The target is a bacterial ferrous iron transporter FeoA-like domain-containing protein.

Target sequence: MTKDKAVDEVMEFIWSQRELGSSSIKELLGIDEVAEEADLNTLERMVSGGLVTIYGDSITLTSEGEKLAEGAIRRHRLAERLLTEVLAMTDENLEKNACSFEHTLSPEVTDSICTLLGHPPTCPHGLPIPKGACCKRAKDELKPIVQQLNVLEVGETGRIIFIASNSHMRLDKLGSLGIVPGSNVRVHQKRPAFVIQLGETTLALDPEIIKEIYVRKIE

Starting minibinder sequence: SKLEELEEEEDQILINVYSKLFRLKQAFKKYQGEENQEFYQKLLAIVLSGFYKEYKEIKKKIEEVRRQ

A model of the two together, with the target as the first chain:
Amino acid sequence: MTKDKAVDEVMEFIWSQRELGSSSIKELLGIDEVAEEADLNTLERMVSGGLVTIYGDSITLTSEGEKLAEGAIRRHRLAERLLTEVLAMTDENLEKNACSFEHTLSPEVTDSICTLLGHPPTCPHGLPIPKGACCKRAKDELKPIVQQLNVLEVGETGRIIFIASNSHMRLDKLGSLGIVPGSNVRVHQKRPAFVIQLGETTLALDPEIIKEIYVRKIE
Amino acid sequence: SKLEELEEEEDQILINVYSKLFRLKQAFKKYQGEENQEFYQKLLAIVLSGFYKEYKEIKKKIEEVRRQ
């Protein structure tokens, strides 16, 4: 990524235009967001910096420009996923707020956000999120760190990380049974009832409770 | 063992960040308003920055132990 905000945004739009089949400079500079940040002098600096090549009305990314644009697009699209999933932000404000929010975060946080979100393949608009180092692991490592309890197989053990419930009564009841963050649970059976082993105790769980329990699989 | 202790610490970091994110999501839904969007974005940034600092450190320690 670069320290020049205008260059980062222009590279994001060059990438996005390419996804739509366009390399036109006239079209690029006609985009309101680009026009607010950039002009032909900005593009000339990008040529001099080895990020793009220009001939006629066509602009294309160099190999170095590709790397930087990919990183910028990745950060942007992950920010969109965060704002949508955590703040339920609407499409009307999503793009502008994602741009603003991405500059609030350090670039080094990007892979940690990706991991928290479960390595999402697409943004809220269905566009691909470029993969990072955290996404290039084995297939099992591409799952979210924390998953619903029901994704564990019989015989597998998980540590409870989070219980997604607003009910104080349900949390108190689960706590009295030892079902709290930090506890290890092993799946004993999934049919006809979901049964876990927690220490020396065997418990059958209602489907509604299973949906609220999130675990990290333990090897 | 040392590795087991570090992995438990990693789990506590995960427990904390998911709890904070859940509370933030519930608070935003309950007190939703246009003037509150910037406030909740700042809170989210603080939570993520704290998580990043702790998670980076614990993963580094775990990798150092695994190389031994």
């Amino acid at each position: 990524m670069t320290k020049d905000k205008a260059v980062d945004e222009v590279m994001e739009f060059i990438w996005s235009q390419r996804e739509l089949g366009s390399s036109s400079i006239k079209e690029l500079l006609g985009i309101d967001e680009v026009a607010e940040e950039a002009d032909l002098n900005t593009l000339e600096r990008m040529v001099s910096g080895g990020l793009v090549t220009i001939y006629g009305d066509s602009i294309t990314l160099t190999s170095e420009g590709e790397k930087l644009a990919e990183g910028a697009i990745r950060r942007h699209r992950l920010a969109e996923r965060l704002l949508t999933e955590v703040l339920a932000m609407t499409d009307e404000n999503l793009e502008k707020n994602a741009c603003s929010f991405e500059h609030t975060l350090s670039p080094e946080v990007t892979d940690s956000i990706c991991t928290l979100l479960g390595h999402p393949p697409t943004c809220p608009h269905g566009l691909p999120i470029p993969k990072g180092a955290c996404c290039k692991r084995a297939k099992d490592e591409l799952k979210p760190i924390v998953q619903q309890l029901n994704v564990l197989e019989v015989g597998e053990t998980g540590r409870i990380i989070f219980i997604a419930s607003n009910s104080h009564m349900r949390l108190d009841k689960l706590g009295s049974l030892g079902i709290v963050p930090g506890s290890n649970v092993r799946v004993h059976q999934k049919r006809p009832a979901f049964v876990i082993q927690l220490g020396e105790t065997t418990l059958a769980l209602d489907p509604e409770i299973i949906k609220e329990i999130y675990v990290r699989k333990i090897e | 063992s040392k590795l087991e202790e570090l992995e438990e610490e990693e789990d506590q970091i995960l427990i904390n960040v998911y709890s904070k994110l859940f509370r933030l999501k519930q608070a935003f839904k309950k007190y939703q308003g246009e003037e509150n969007q910037e406030f909740y974005q700042k809170l989210l940034a603080i939570v993520l920055s704290g998580f990043y600092k702790e998670y980076k450190e614990i993963k580094k320690k775990i990798e150092e132990v695994r190389r031994q």

All structures and binding outcomes described here are computational predictions, and none has been measured.

## Variant 1: F22Y

The swap F22Y adds a hydroxyl to a ring on binder helix 1 that rests against target F162, A164 and S165. Predicted affinity is essentially unchanged, so the starting design remains the current lead. Y22 keeps target A164 and hydrogen-bonds to N166, but binder Q26 loses its own bond to N166, suggesting an even trade.

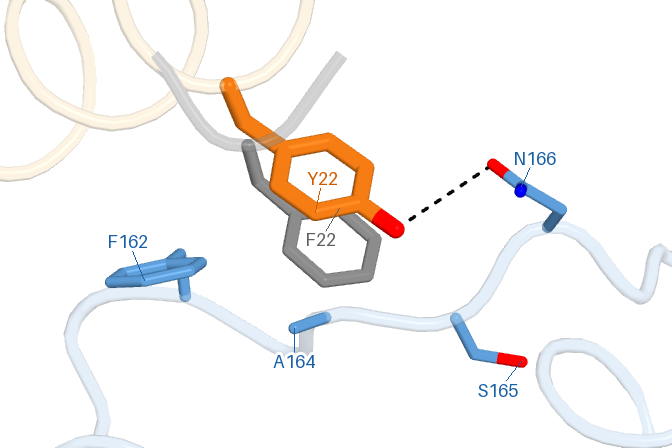
F22Y beside target F162, A164, S165 and N166, with the old side chain gray, the new one orange and target residues blue. In every panel, a dashed line is a polar contact in that particular model; a bond that most other predictions lack is treated as absent in the text.

## Variant 2: S49L

On binder helix 2, S49L replaces a serine with no stable target contact. The modelled interaction gets much stronger, and this variant becomes the current lead. L49 lies against target E108 and V109, while binder K56 gains a salt bridge to E108. Leucine probably buries surface that serine is too small to cover.

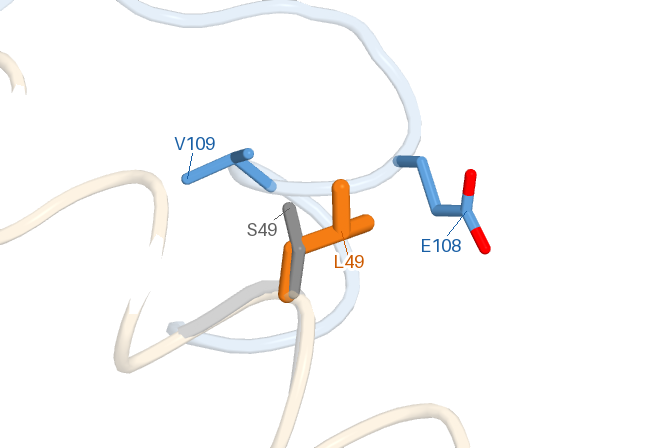
S49L near target E108 and V109, with the old binder overlaid on the new pose.

## Variant 3: Q41E and L49S

Q41E puts a charge on a helix 2 residue that hydrogen-bonds to target S100 and touches F101, while L49S removes the leucine from target E108 and V109. The pair is expected to reduce affinity and is dropped. E41 keeps the glutamine's contacts, but S49 only grazes target V109, making the missing leucine the likelier cause.

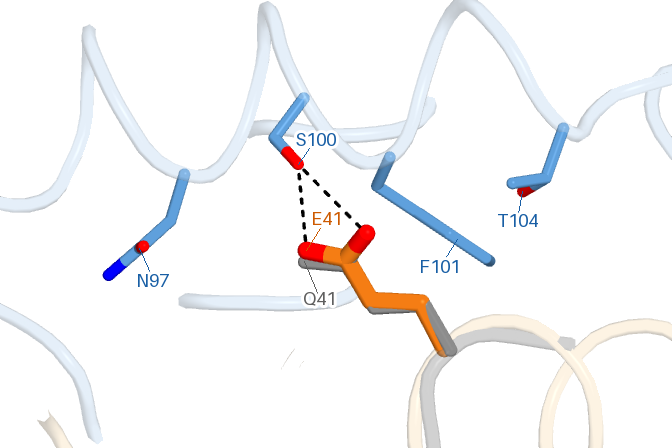
Q41E with target N97, S100, F101 and T104.

## Variant 4: L21R and Y52F

L21R replaces a helix 1 leucine touching target V86. Y52F removes the hydroxyl from a helix 2 tyrosine spanning target E108, D111, S112 and T115. Predicted affinity falls sharply, and the current lead stays. No reliable bound arrangement emerges, so the cause could be charge at a nonpolar contact, the lost hydroxyl or both.

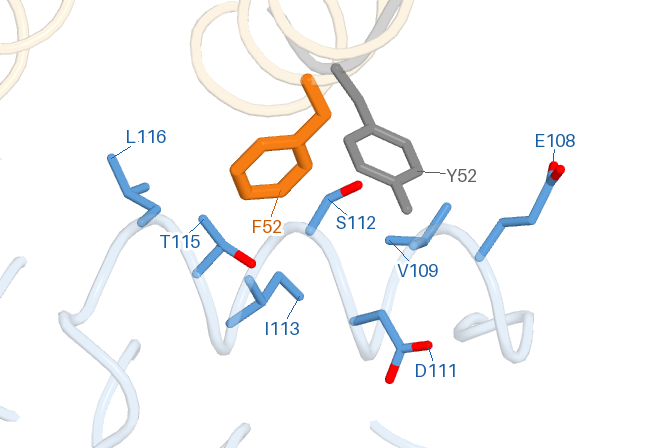
Y52F among target E108, D111, S112 and T115.

## Variant 5: L14H and L48R

L14H alters a helix 1 contact with target I145 and I161. L48R replaces a helix 2 leucine that touches target V109 and I113 and bonds through its backbone to S112. The modelled interaction gets far weaker, and neither swap is kept. The binder cannot be placed with confidence, plausibly because these nonpolar patches accommodate polar groups poorly.

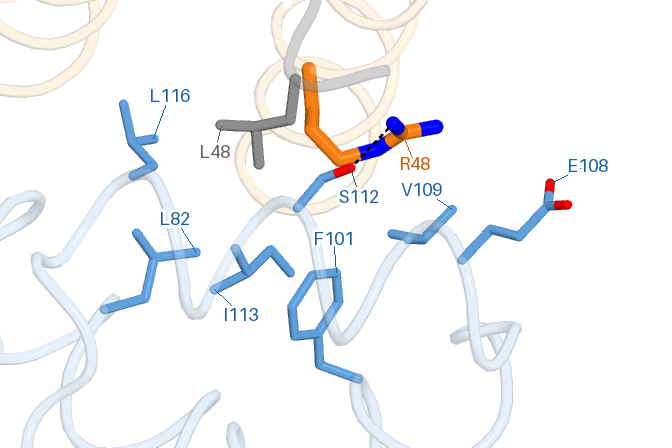
L48R amid target L82, F101, V109, S112 and I113.

## Variant 6: E10Y and K59I

E10Y on helix 1 and K59I on helix 2 replace charged residues that lack persistent target contacts. Together they are expected to enhance affinity, and both enter the current lead. Y10 only brushes target K143, P144 and R216, and I59 has no regular partner in this model, so the contacts do not readily explain the gain.

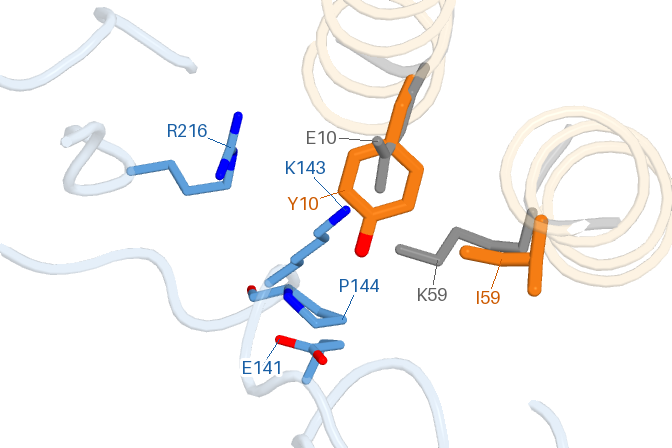
E10Y and K59I with target E141, K143, P144 and R216.

## Variant 7: K29V and Q37K

K29V replaces a helix 1 lysine that skims target A88, and Q37K changes a helix 2 glutamine hydrogen-bonded to target N97. The modelled interaction holds steady, leaving the current lead in place. K37 preserves the bond and V29 makes no lasting contact, so the interface apparently changes little.

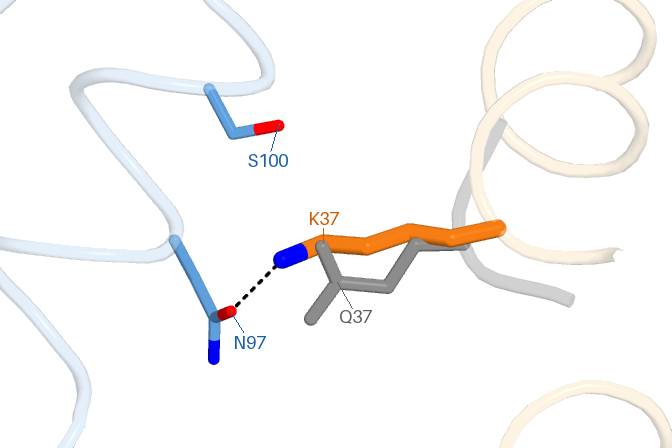
Q37K beside target N97 and S100.

## Variant 8: L48W and L49R

L48W enlarges the binder leucine against target V109 and I113, while L49R puts a charge on its neighbor over target E108 and V109. A large loss of affinity is predicted, and the pair is discarded. W48 reaches target L82, S112, I113 and L116, but R49 disengages. Losing the L49 contact probably hurts, and tryptophan's bulk may add to the cost.

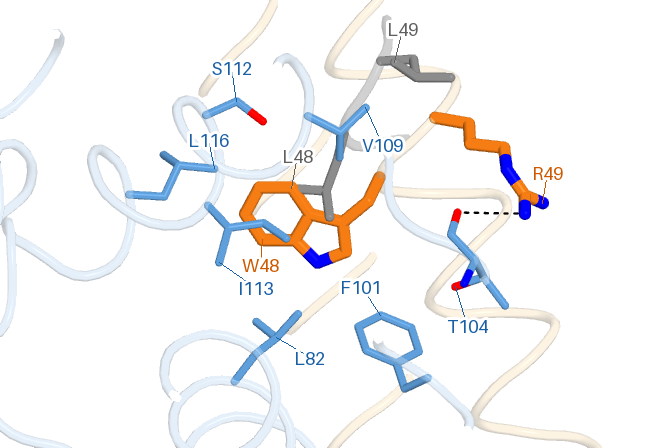
L48W and L49R with target L82, V109, S112, I113 and L116.

## Variant 9: F28Q and Q37R

F28Q replaces a helix 1 ring with no consistent target contact in the current lead, and Q37R changes the glutamine bonded to target N97. The modelled interaction gets stronger, so both swaps carry forward. R37 only grazes target N97 and S100, but binder Q28 and Q41 gain hydrogen bonds to the target backbone at L87 and N97, respectively. These bonds may explain the gain, though neither swap is tested alone.

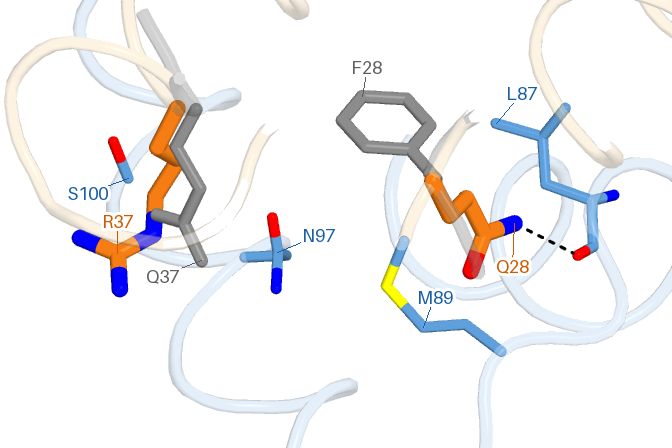
F28Q and Q37R near target L87, M89, N97 and S100.

## Variant 10: K25Y

K25Y puts a ring in place of a helix 1 lysine lying along target L87 and A88. It is expected to reduce affinity and is not kept. Y25 meets target L83, L87 and M89, but binder Q28 and Q41 lose their bonds to the target backbone, and binder L44 leaves L87. The ring seems to win its contacts at its neighbors' expense.

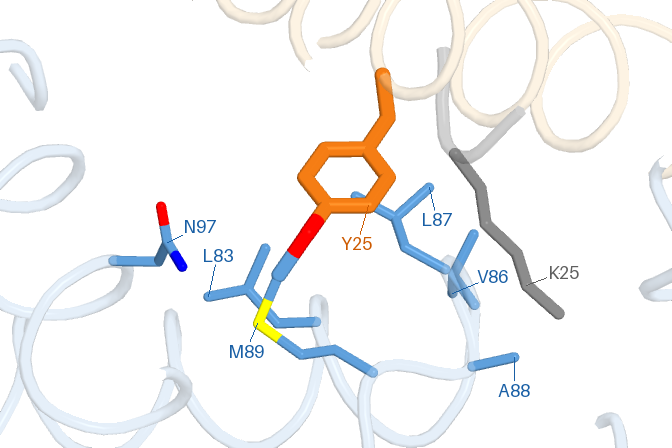
K25Y with target L83, L87, A88 and M89.

## Variant 11: E34D and F51W

On helix 2, E34D shortens a residue with no stable target partner, and F51W enlarges a ring touching target L116. Predicted affinity stays level, and the current lead stands. D34 remains unengaged. W51 adds target S112 and T115, perhaps offset by the loss of binder L48's backbone bond to S112.

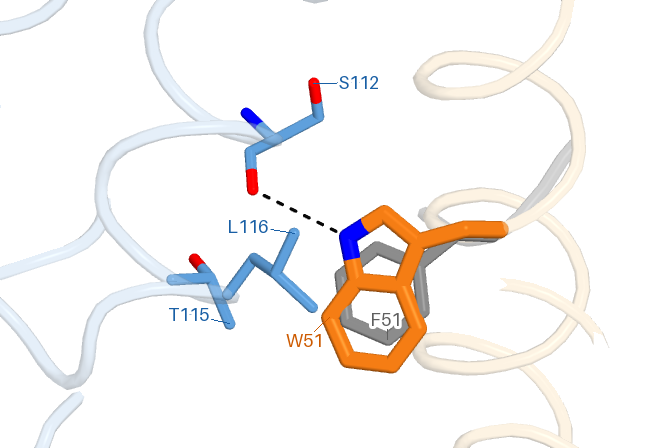
F51W beside target S112, T115 and L116.

## Variant 12: Q41F and F51Q

Q41F replaces the glutamine that hydrogen-bonds to target N97 and S100, while F51Q takes the ring off target L116. The modelled interaction gets weaker, and both swaps are dropped. F41 touches a broad target patch including L83, M89 and F101, whereas Q51 finds no lasting contact. The added packing probably cannot repay the lost bonds and ring contact.

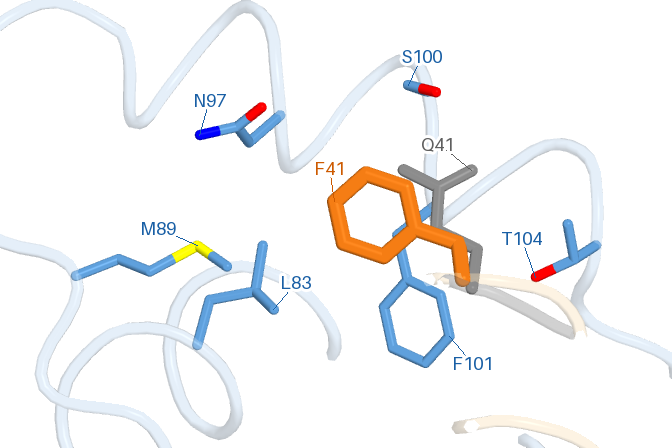
Q41F among target L83, M89, N97, S100 and F101.

## Variant 13: L14D and I15V

L14D introduces an acid where the binder touches target P144 and I161, and I15V trims its neighbor against target I161 and P181. This variant is expected to reduce affinity greatly and is set aside. D14 forms a salt bridge with target R216, and V15 retains only I161. The new charge pair seems a poor substitute for nonpolar packing.

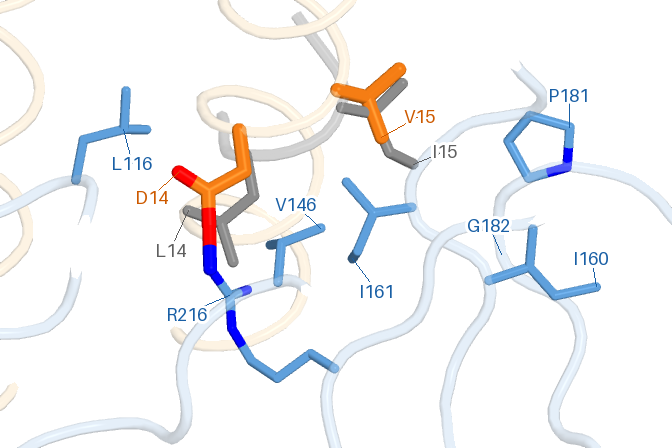
L14D and I15V with target I161, P181 and R216.

## Variant 14: F51W

Here F51W alone enlarges the binder ring on target L116. The modelled interaction is about as strong as before, so the current lead keeps phenylalanine. W51 adds target T115 and P144 and hydrogen-bonds to the S112 backbone. Binder L48 again loses its bond to S112, which may cancel the benefit.

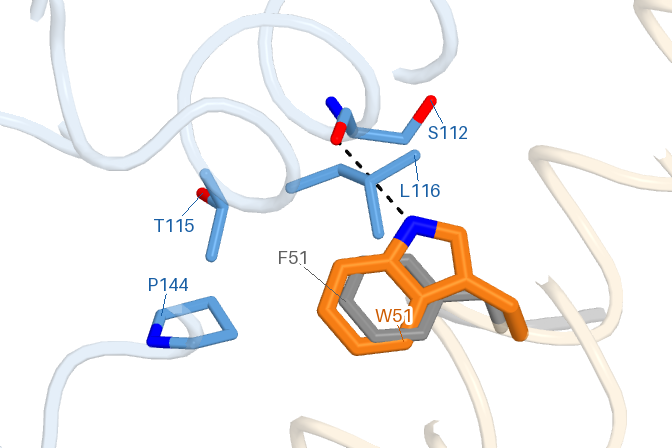
F51W with target S112, T115, L116 and P144.

## Variant 15: F22Y and Y52E

F22Y modifies the ring on target A164 and S165, while Y52E replaces the ring across target E108, D111, S112 and T115. Predicted affinity drops steeply, and the pair is rejected. Y22 adds hydrogen bonds to target S165 and N166, but E52 touches only S112. Since F22Y was neutral earlier, the likelier cause is Y52E, which sheds packing and brings negative charge near two target acids.

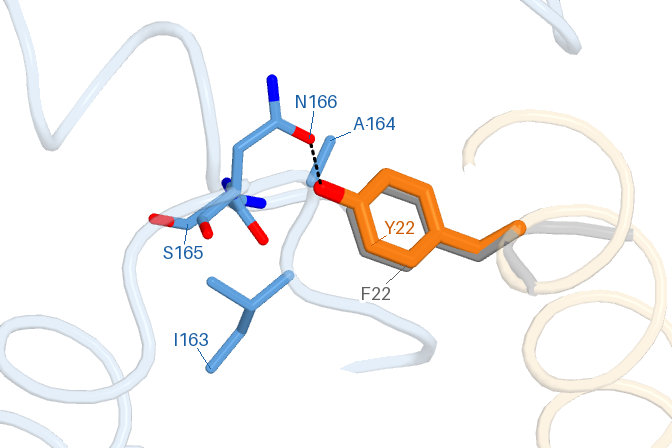
F22Y beside target I163, A164, S165 and N166.

## Variant 16: Y52H

Y52H places a smaller ring over target E108, D111, S112 and T115. The modelled interaction gets much weaker, so tyrosine stays. H52 bonds to the target backbone at E108 but gives up D111 and T115, and binder L49 and K56 both lose E108. Tyrosine's reach appears to support this whole cluster.

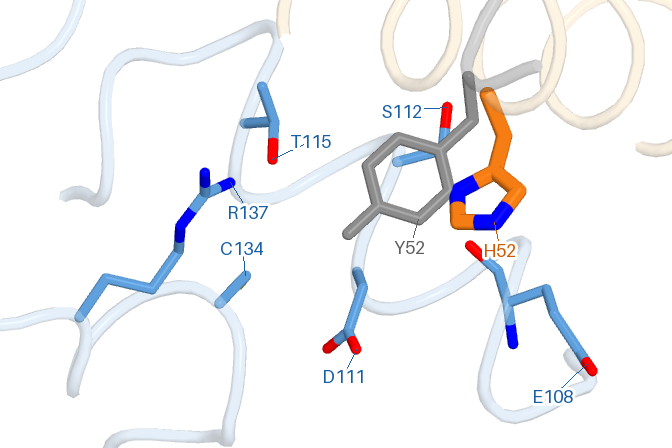
Y52H with target E108, D111, S112 and T115.

## Variant 17: Q26D and F51W

Q26D changes a helix 1 residue that skims target N166, and F51W again enlarges the ring on target L116. No appreciable change in affinity is expected, and neither swap is adopted. D26 merely brushes target H168. W51 bonds to the target backbone at S112 as binder L48 loses its bond to that residue, apparently the same trade as before.

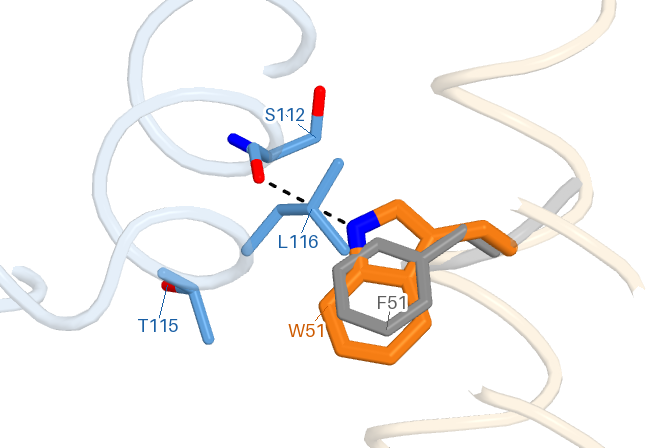
F51W against target S112, T115 and L116.

## Variant 18: E34D

E34D by itself shortens the helix 2 acid that has no stable target contact. Computed affinity is comparable, and the current lead is retained. Although binder R37 now rests on target N97, D34 stays unengaged, which probably explains the indifference.

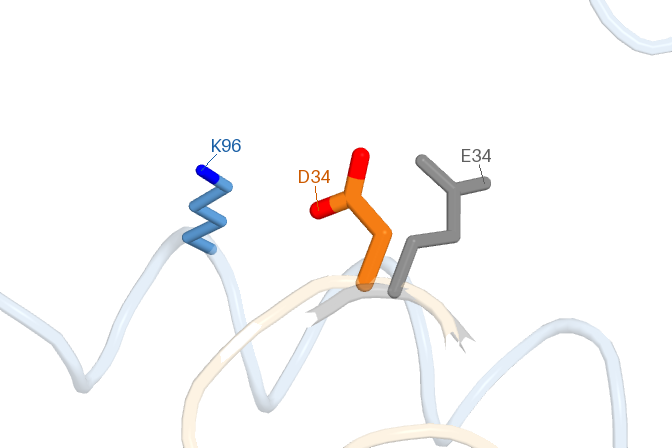
E34D with target K96.

## The resulting design

The best design is variant 9, carrying S49L, E10Y, K59I, F28Q and Q37R. Its predicted interaction is far stronger than the starting design's, and its interface is modelled with confidence. In this final model, binder Y10 rests on target L142, P144 and R216 and bonds to the L142 backbone, while binder I59 touches target E141. These contacts may account for the gain in variant 6.

Final sequence: SKLEELEEEYDQILINVYSKLFRLKQAQKKYQGEENREFYQKLLAIVLLGFYKEYKEIIKKIEEVRRQ

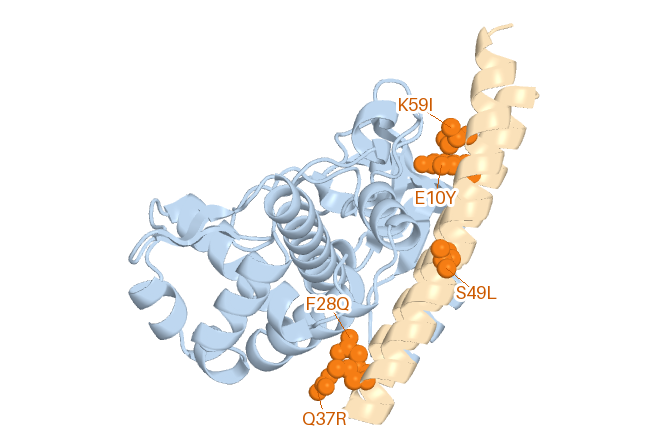
The final complex, with the target pale blue, the binder pale orange and side chains that differ from the start as orange spheres.

## What this target wants

On binder helix 1, the predictions favor nonpolar residues at 14 and 15 against target I161 and at 21 against target V86, although these were changed only in pairs. Binder Y18 adds broad packing and D11 forms salt bridges with target R159 and R216, but neither was varied. Lysine is preferred to tyrosine at binder position 25.

On helix 2, the clearest preferences are leucine at 49 and tyrosine at 52, covering the target helix from E108 to T115. Binder L48 and an aromatic residue at 51 extend that packing, and K56 pairs with target E108. Glutamines at binder positions 28 and 41 supply hydrogen bonds to the target backbone.

The predictions argue against charges at binder positions 14, 21, 48 and 49, and against shrinking Y52. Larger rings deserve caution too, since their added contacts bring no predicted gain here when existing hydrogen bonds are lost along the way.